# Reshaping a minibinder against FlgN

The target, flagellar protein FlgN from a Spirochaetaceae bacterium: MSPPAGEGHQRRVALLRKLKDTLQAQRDRLARYLTLLERQEATIRGGDVDGIVRLAELETGLLREIGAIQKVLGPLEQLYAEFYPDGEFQIPPLRKAVSELHNSVVRRNRGNRDLLRARLDRVRGELETARSHSGPRSLYADSEPSIIDIST

The starting binder, 94 residues long: MLKKQLKELKKEIKKSPNENKEERLKVFKDIAKKIIEFLKKGGKSESSLSKPERYFLLYFRQVLNYAEFTGNFGDSEVFEDILELYEELKKKKK

Here is the predicted structure of the unmutated complex.
Amino acid sequence: MSPPAGEGHQRRVALLRKLKDTLQAQRDRLARYLTLLERQEATIRGGDVDGIVRLAELETGLLREIGAIQKVLGPLEQLYAEFYPDGEFQIPPLRKAVSELHNSVVRRNRGNRDLLRARLDRVRGELETARSHSGPRSLYADSEPSIIDIST
Amino acid sequence: MLKKQLKELKKEIKKSPNENKEERLKVFKDIAKKIIEFLKKGGKSESSLSKPERYFLLYFRQVLNYAEFTGNFGDSEVFEDILELYEELKKKKK
Repeated sequence: MSPPAGEGHQRRVALLRKLKDTLQAQRDRLARYLTLLERQEATIRGGDVDGIVRLAELETGLLREIGAIQKVLGPLEQLYAEFYPDGEFQIPPLRKAVSELHNSVVRRNRGNRDLLRARLDRVRGELETARSHSGPRSLYADSEPSIIDIST
Repeated sequence: MLKKQLKELKKEIKKSPNENKEERLKVFKDIAKKIIEFLKKGGKSESSLSKPERYFLLYFRQVLNYAEFTGNFGDSEVFEDILELYEELKKKKK
């Protein structure tokens, strides 16, 4: 029986392949998230509240997937640093792509947050104008909140 | 209750921004859940919400998604903004 040769090499190659696959998966998920955020922006600008809700539900699913990949990625990157202290040629471009997509997602998320905030201000202004010109106040609208406030 | 919980979370994050990120996010999500329940008046239908309430919840959800994605709540101005909006919407429920 020949001695086990290349076990350290095989472990390093397997680690590198797994890290590459995991970074590629994260890149793909981040690209999908960025596309979703771009659709969300258009939907917010169009005032389609039901569409925004539907996209927000998809966003929750993508965040869950990205988080799960990130949990796998952390340990792999720690092992990578130990086994490849001088680095490896294939990993830096993938890390750069993931980092660039991450930054784009952050900017889009913040931008969509600000758009929603502006929409909120707009509809609050519309409500104030409507209340100024509205007819007699509805008794049904006033009674329901009082029940909740009394119990607390 | 919710105002106090949000202010306490803000103080903890400002004092030690990188500590207990997962626990803090869970607390923030729990607070958001309670705000959503209050605005829905115990109902589960989004159609029972006013247009401003719907946009507030969408804005709040986007803040939560940012925090979950970055592991960072951003600056304290977001917490103050959420508190102001919530108190305004709470008054209109009365």

The site is a mostly helical target surface. Y33, L63, H102 and V105 form a pocket at one end, Q40, E59 and N109 make a polar middle, and V49, I52, L116, L120 and V123 provide a hydrophobic stretch bordered by arginines. The binder presents mainly its third helix, supported by its fourth.

All structures and binding outcomes here come from computer prediction, not measurement. Each variant is compared with the parent, the best design so far.

## 1. Positions 54, 62, 76 and 85

What happens with R to A at position 54, Q to N at 62, S to V at 76 and L to E at 85?

Result: The variant is predicted to be deleterious. The shorter binder N62 loses glutamine's hydrogen bonds to target Q40 and E59, bonding to N109 and R113 instead. Binder E85 trades hydrophobic contact for a salt bridge to target R124, perhaps a poor exchange.

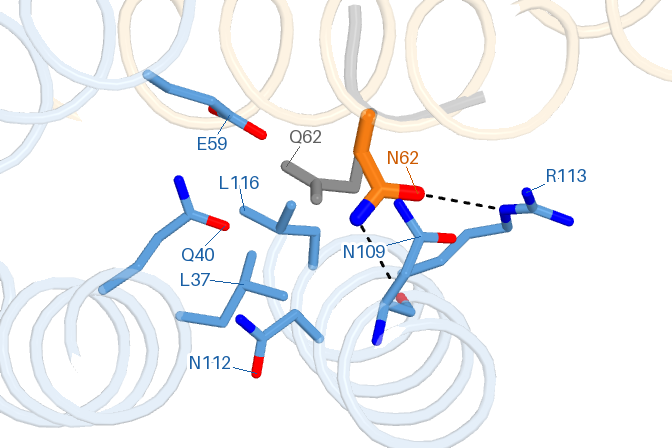
Q to N at position 62 near target Q40, E59 and N109, with the old side chain gray, the new orange and target residues blue. Each close-up shows one of several predicted models, with close polar atoms joined by dashes; some don't hold up in repeat predictions, and the text doesn't count them.

## 2. Positions 59, 72 and 78

How about Y to F at position 59, N to D at 72 and V to F at 78?

Result: The prediction is again deleterious. Binder F59 adds contact with target L116, binder F78 settles against target R113, and position 72 stays clear. These contacts do not explain the loss.

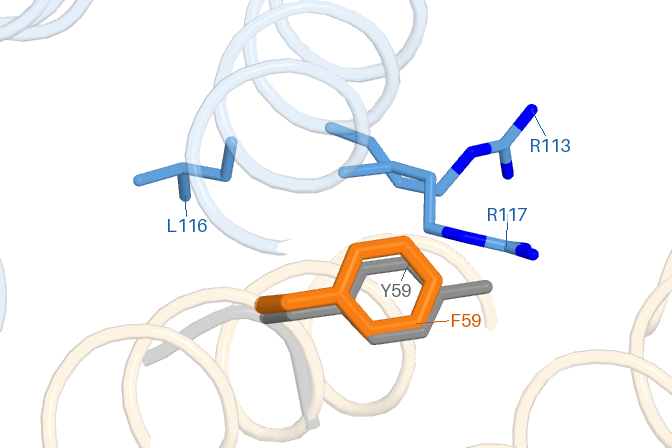
Y to F at position 59, with target R113, L116 and R117.

## 3. Positions 59, 66, 69 and 88

What follows from Y to L at position 59, Y to F at 66, F to Y at 69 and E to L at 88?

Result: This set is predicted to be strongly deleterious. Binder F66 lacks the hydroxyl for a hydrogen bond to target R110, and binder L88 forfeits the salt bridge to target R124. Binder Y69 bonds to target H102 but brings a polar group into a largely hydrophobic pocket, possibly at a cost.

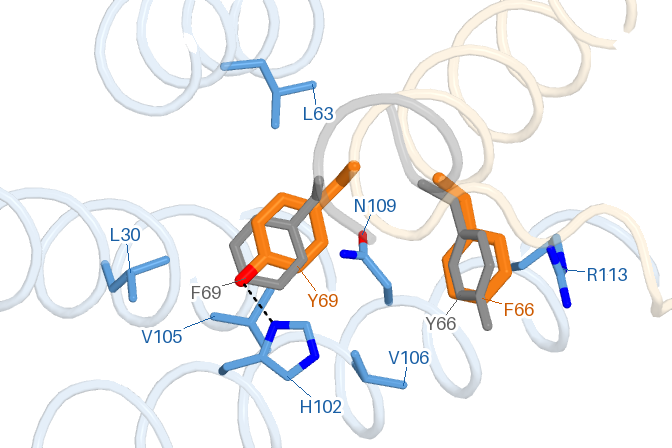
F to Y at position 69 and Y to F at 66, with target L63, H102, V106 and N109.

## 4. Positions 51, 58, 66 and 78

What about K to R at position 51, L to A at 58, Y to W at 66 and V to R at 78?

Result: A strongly deleterious effect is predicted. Binder A58 no longer reaches target I52 and V53, and binder W66 loses the hydrogen bond to target R110. The new arginines approach target R119 and R113, where repulsion may outweigh a new salt bridge to target D114.

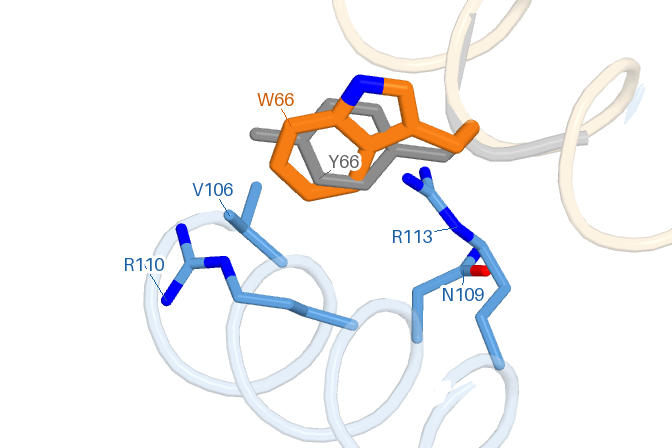
Y to W at position 66, with target V106, N109, R110 and R113.

## 5. Positions 54, 61, 69 and 89

What comes of R to K at position 54, R to L at 61, F to L at 69 and L to F at 89?

Result: The combination is predicted to be beneficial and becomes the parent. Binder K54 gains a salt bridge to target D50, and binder F89 reaches target R124 and I148. The smaller binder L69 stays in the pocket, its backbone bonding to target H102. Position 61 loses its hydrogen bonds, but the binder shifts and brings its second helix against the target. No single change can claim the gain.

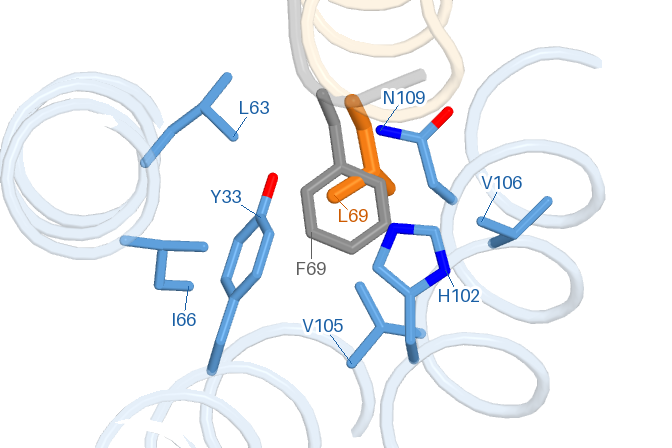
F to L at position 69, with target Y33, L63, H102 and V105.

## 6. Positions 54, 61 and 88

What if we combine K to R at position 54, L to R at 61 and E to L at 88?

Result: The variant is predicted to be strongly deleterious. Binder R54 keeps the salt bridge to target D50, but binder R61 does not recover its original hydrogen bonds. Binder L88 cannot pair with target R124, and second-helix contacts disappear; either loss could matter.

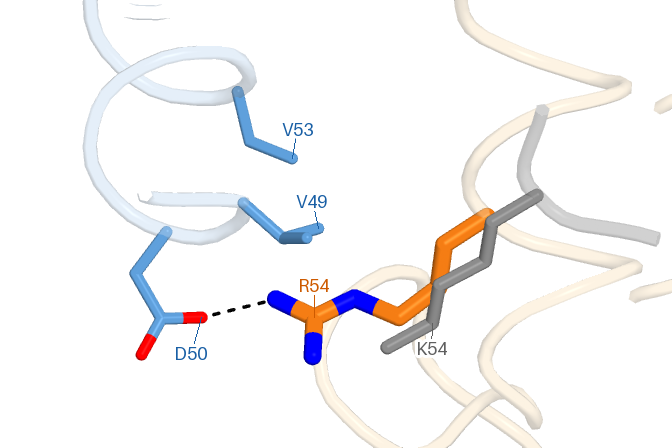
K to R at position 54, with target V49, D50 and V53.

## 7. Positions 36, 59 and 69

How do I to L at position 36, Y to F at 59 and L to I at 69 fare?

Result: They are predicted to be beneficial, and all carry forward into the new parent. Position 36 leaves target T60, binder F59 adds target L116, and binder I69 rests against target H102 in place of V106. In the shifted pose, binder Q62 gains a hydrogen bond to target N109. F59 also appears in variant 2, so its value may depend on context.

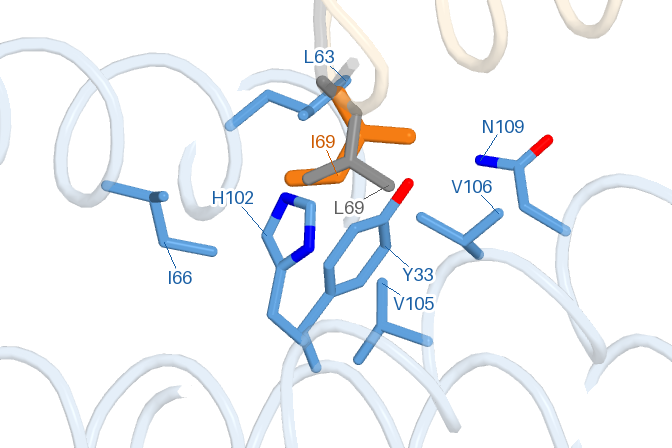
L to I at position 69, with target Y33, L63, H102 and V105.

## 8. Positions 62, 78 and 82

What do Q to R at position 62, V to F at 78 and I to P at 82 do?

Result: Their predicted effect is strongly deleterious. Binder R62 forms a salt bridge to target E59 but leaves L116, while binder F78 gains contacts. Binder P82 stays off the target, yet proline may distort the fourth helix, consistent with binder D81 losing its salt bridge to target R117.

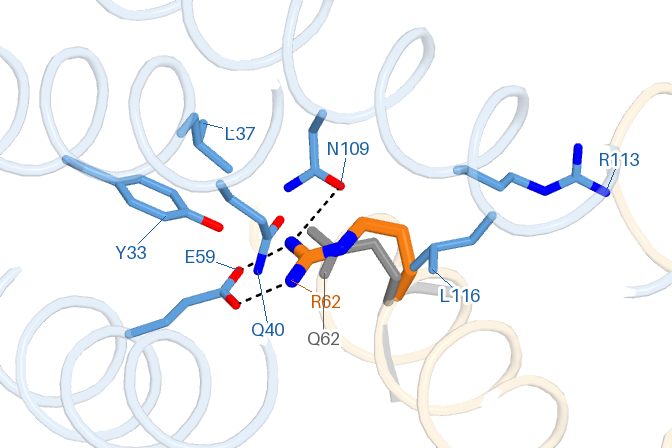
Q to R at position 62, with target Q40, E59, N109 and R113.

## 9. Positions 55, 61, 89 and 92

What happens with Y to G at position 55, L to I at 61, F to Y at 89 and K to M at 92?

Result: This is predicted to be strongly deleterious. The binder cannot be placed reliably, so its new contacts are unknown. Glycine removes a ring spanning target V49, L116, R119, L120 and V123 and tends to loosen helices, making it a plausible cause.

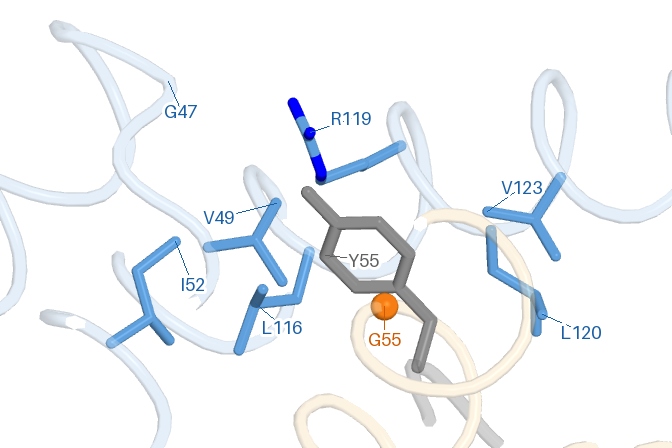
Y to G at position 55, with target V49, L116, L120 and V123.

## 10. Positions 34, 55, 62 and 68

How about K to R at position 34, Y to H at 55, Q to I at 62 and E to L at 68?

Result: The prediction is strongly deleterious. The smaller, more polar binder H55 retains only target V49, and the side chain of binder I62 cannot hydrogen-bond to target Q40, E59 or N109. Both losses probably contribute.

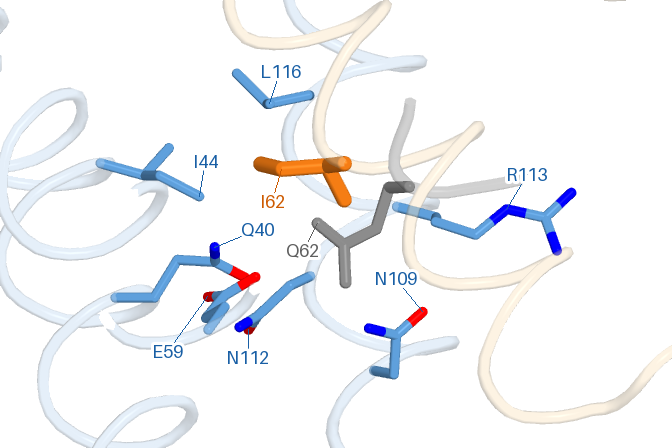
Q to I at position 62, with target Q40, E59, N109 and R113.

## 11. Positions 49, 50, 58 and 92

What follows from L to M at position 49, S to Q at 50, L to A at 58 and K to M at 92?

Result: Together they are predicted to be strongly deleterious. Binder M92 removes a positive charge near target R131, and the loop changes make no lasting contact. Binder A58 again loses target I52, suggesting that this spot needs a larger hydrophobic side chain.

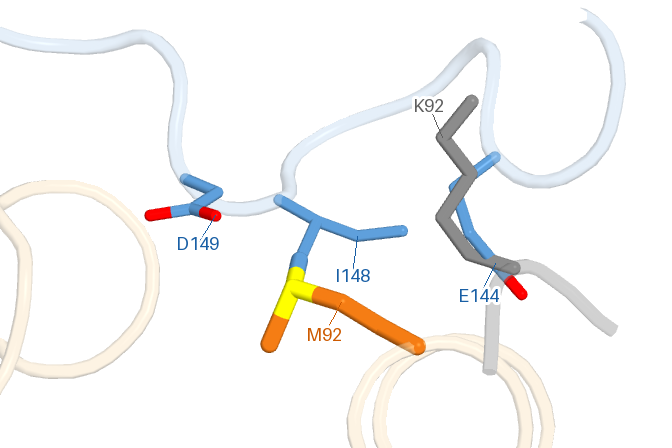
K to M at position 92, with the old binder laid onto the new pose and target E144, I148 and D149 drawn.

## 12. Positions 62, 69 and 85

What about Q to E at position 62, I to Y at 69 and L to I at 85?

Result: A strongly deleterious outcome is predicted. Binder E62 loses glutamine's hydrogen bonds and sets a negative charge beside target E59, a likely penalty. Binder I85 loses target R124. Binder Y69 touches more of the pocket without rescuing the variant.

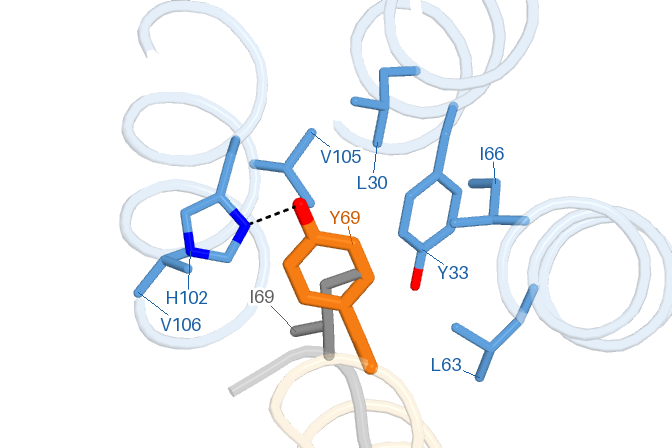
I to Y at position 69, with target L30, Y33, L63 and H102.

## 13. Positions 39, 50 and 55

How do L to I at position 39, S to Y at 50 and Y to L at 55 fare?

Result: The set is predicted to be strongly deleterious. Binder I39 only grazes the target, and binder Y50 stays clear. Binder L55 loses target V49 and L116, suggesting that leucine covers this surface less well than tyrosine.

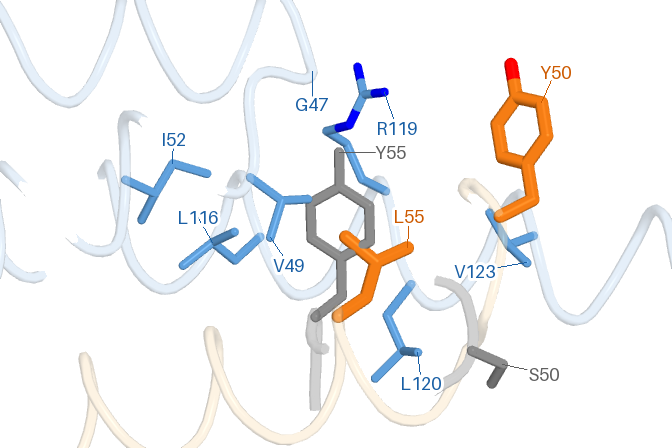
Y to L at position 55 and S to Y at 50, with target V49, L116, L120 and V123.

## 14. Positions 49, 51 and 59

What comes of L to F at position 49, K to Y at 51 and F to M at 59?

Result: These changes are predicted to be strongly deleterious. Binder M59 keeps phenylalanine's partners, and binder Y51 gains target V49. The pose moves, however, breaking hydrogen bonds from binder Q62 to target Q40 and binder N65 to target E59. Which change drives this is unclear.

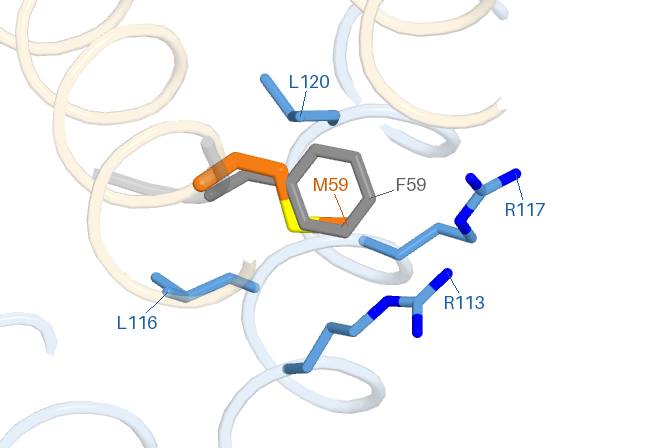
F to M at position 59, with target R113, L116 and R117.

## 15. Positions 48, 49, 55 and 81

What if we combine S to G at position 48, L to K at 49, Y to L at 55 and D to R at 81?

Result: The variant is predicted to be deleterious. Binder L55 keeps target V49 this time but again misses L116. Binder R81 replaces the salt bridge to target R117 with a probably repulsive pairing.

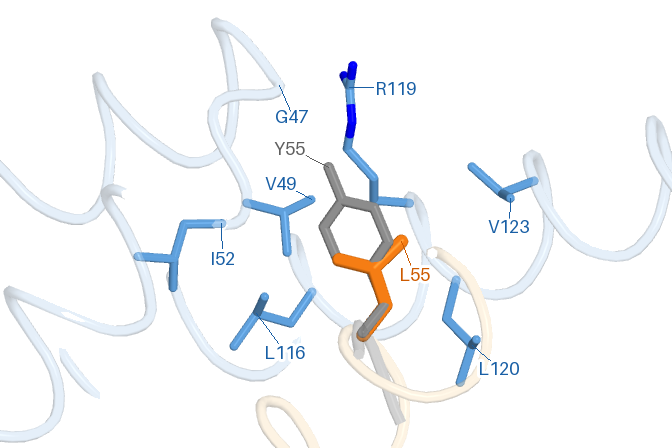
Y to L at position 55, with target V49, L116, L120 and V123.

## The best design

Variant 7 is best overall, and its predicted binding is far better than the starting binder's. It carries L36, K54, F59, L61, I69 and F89.

Its sequence: MLKKQLKELKKEIKKSPNENKEERLKVFKDIAKKILEFLKKGGKSESSLSKPEKYFLLFFLQVLNYAEITGNFGDSEVFEDILELYEEFKKKKK

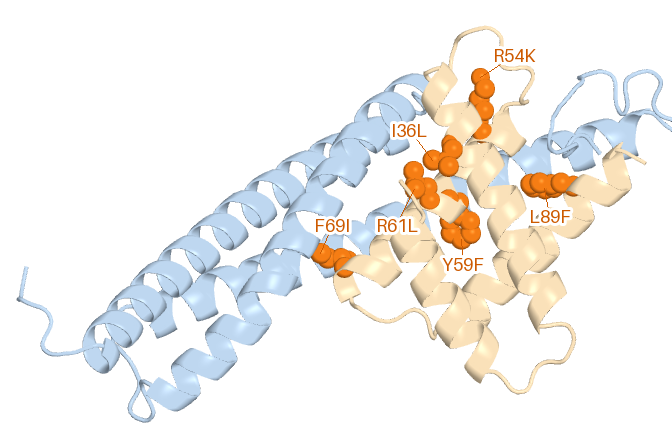
The final complex, with the target pale blue, the binder pale orange and side chains that differ from the start as orange spheres.

## What this target wants

Because changes always come in groups, each preference is an inference. On the binder's third helix, the predictions favor Y55 and L58 covering the target's hydrophobic stretch, with F59 alongside. They favor neutral amides, Q62 and N65, at the polar middle, Y66 against target V106 and R110, and isoleucine or leucine at 69 in the pocket. On the fourth helix, they favor acidic D81 and E88 facing target R117 and R124, with hydrophobic L85 between them.

They argue against shrinking binder positions 55 or 58, replacing Q62, putting tyrosine at 69, placing proline in the fourth helix, and adding positive charge beside the target's arginines.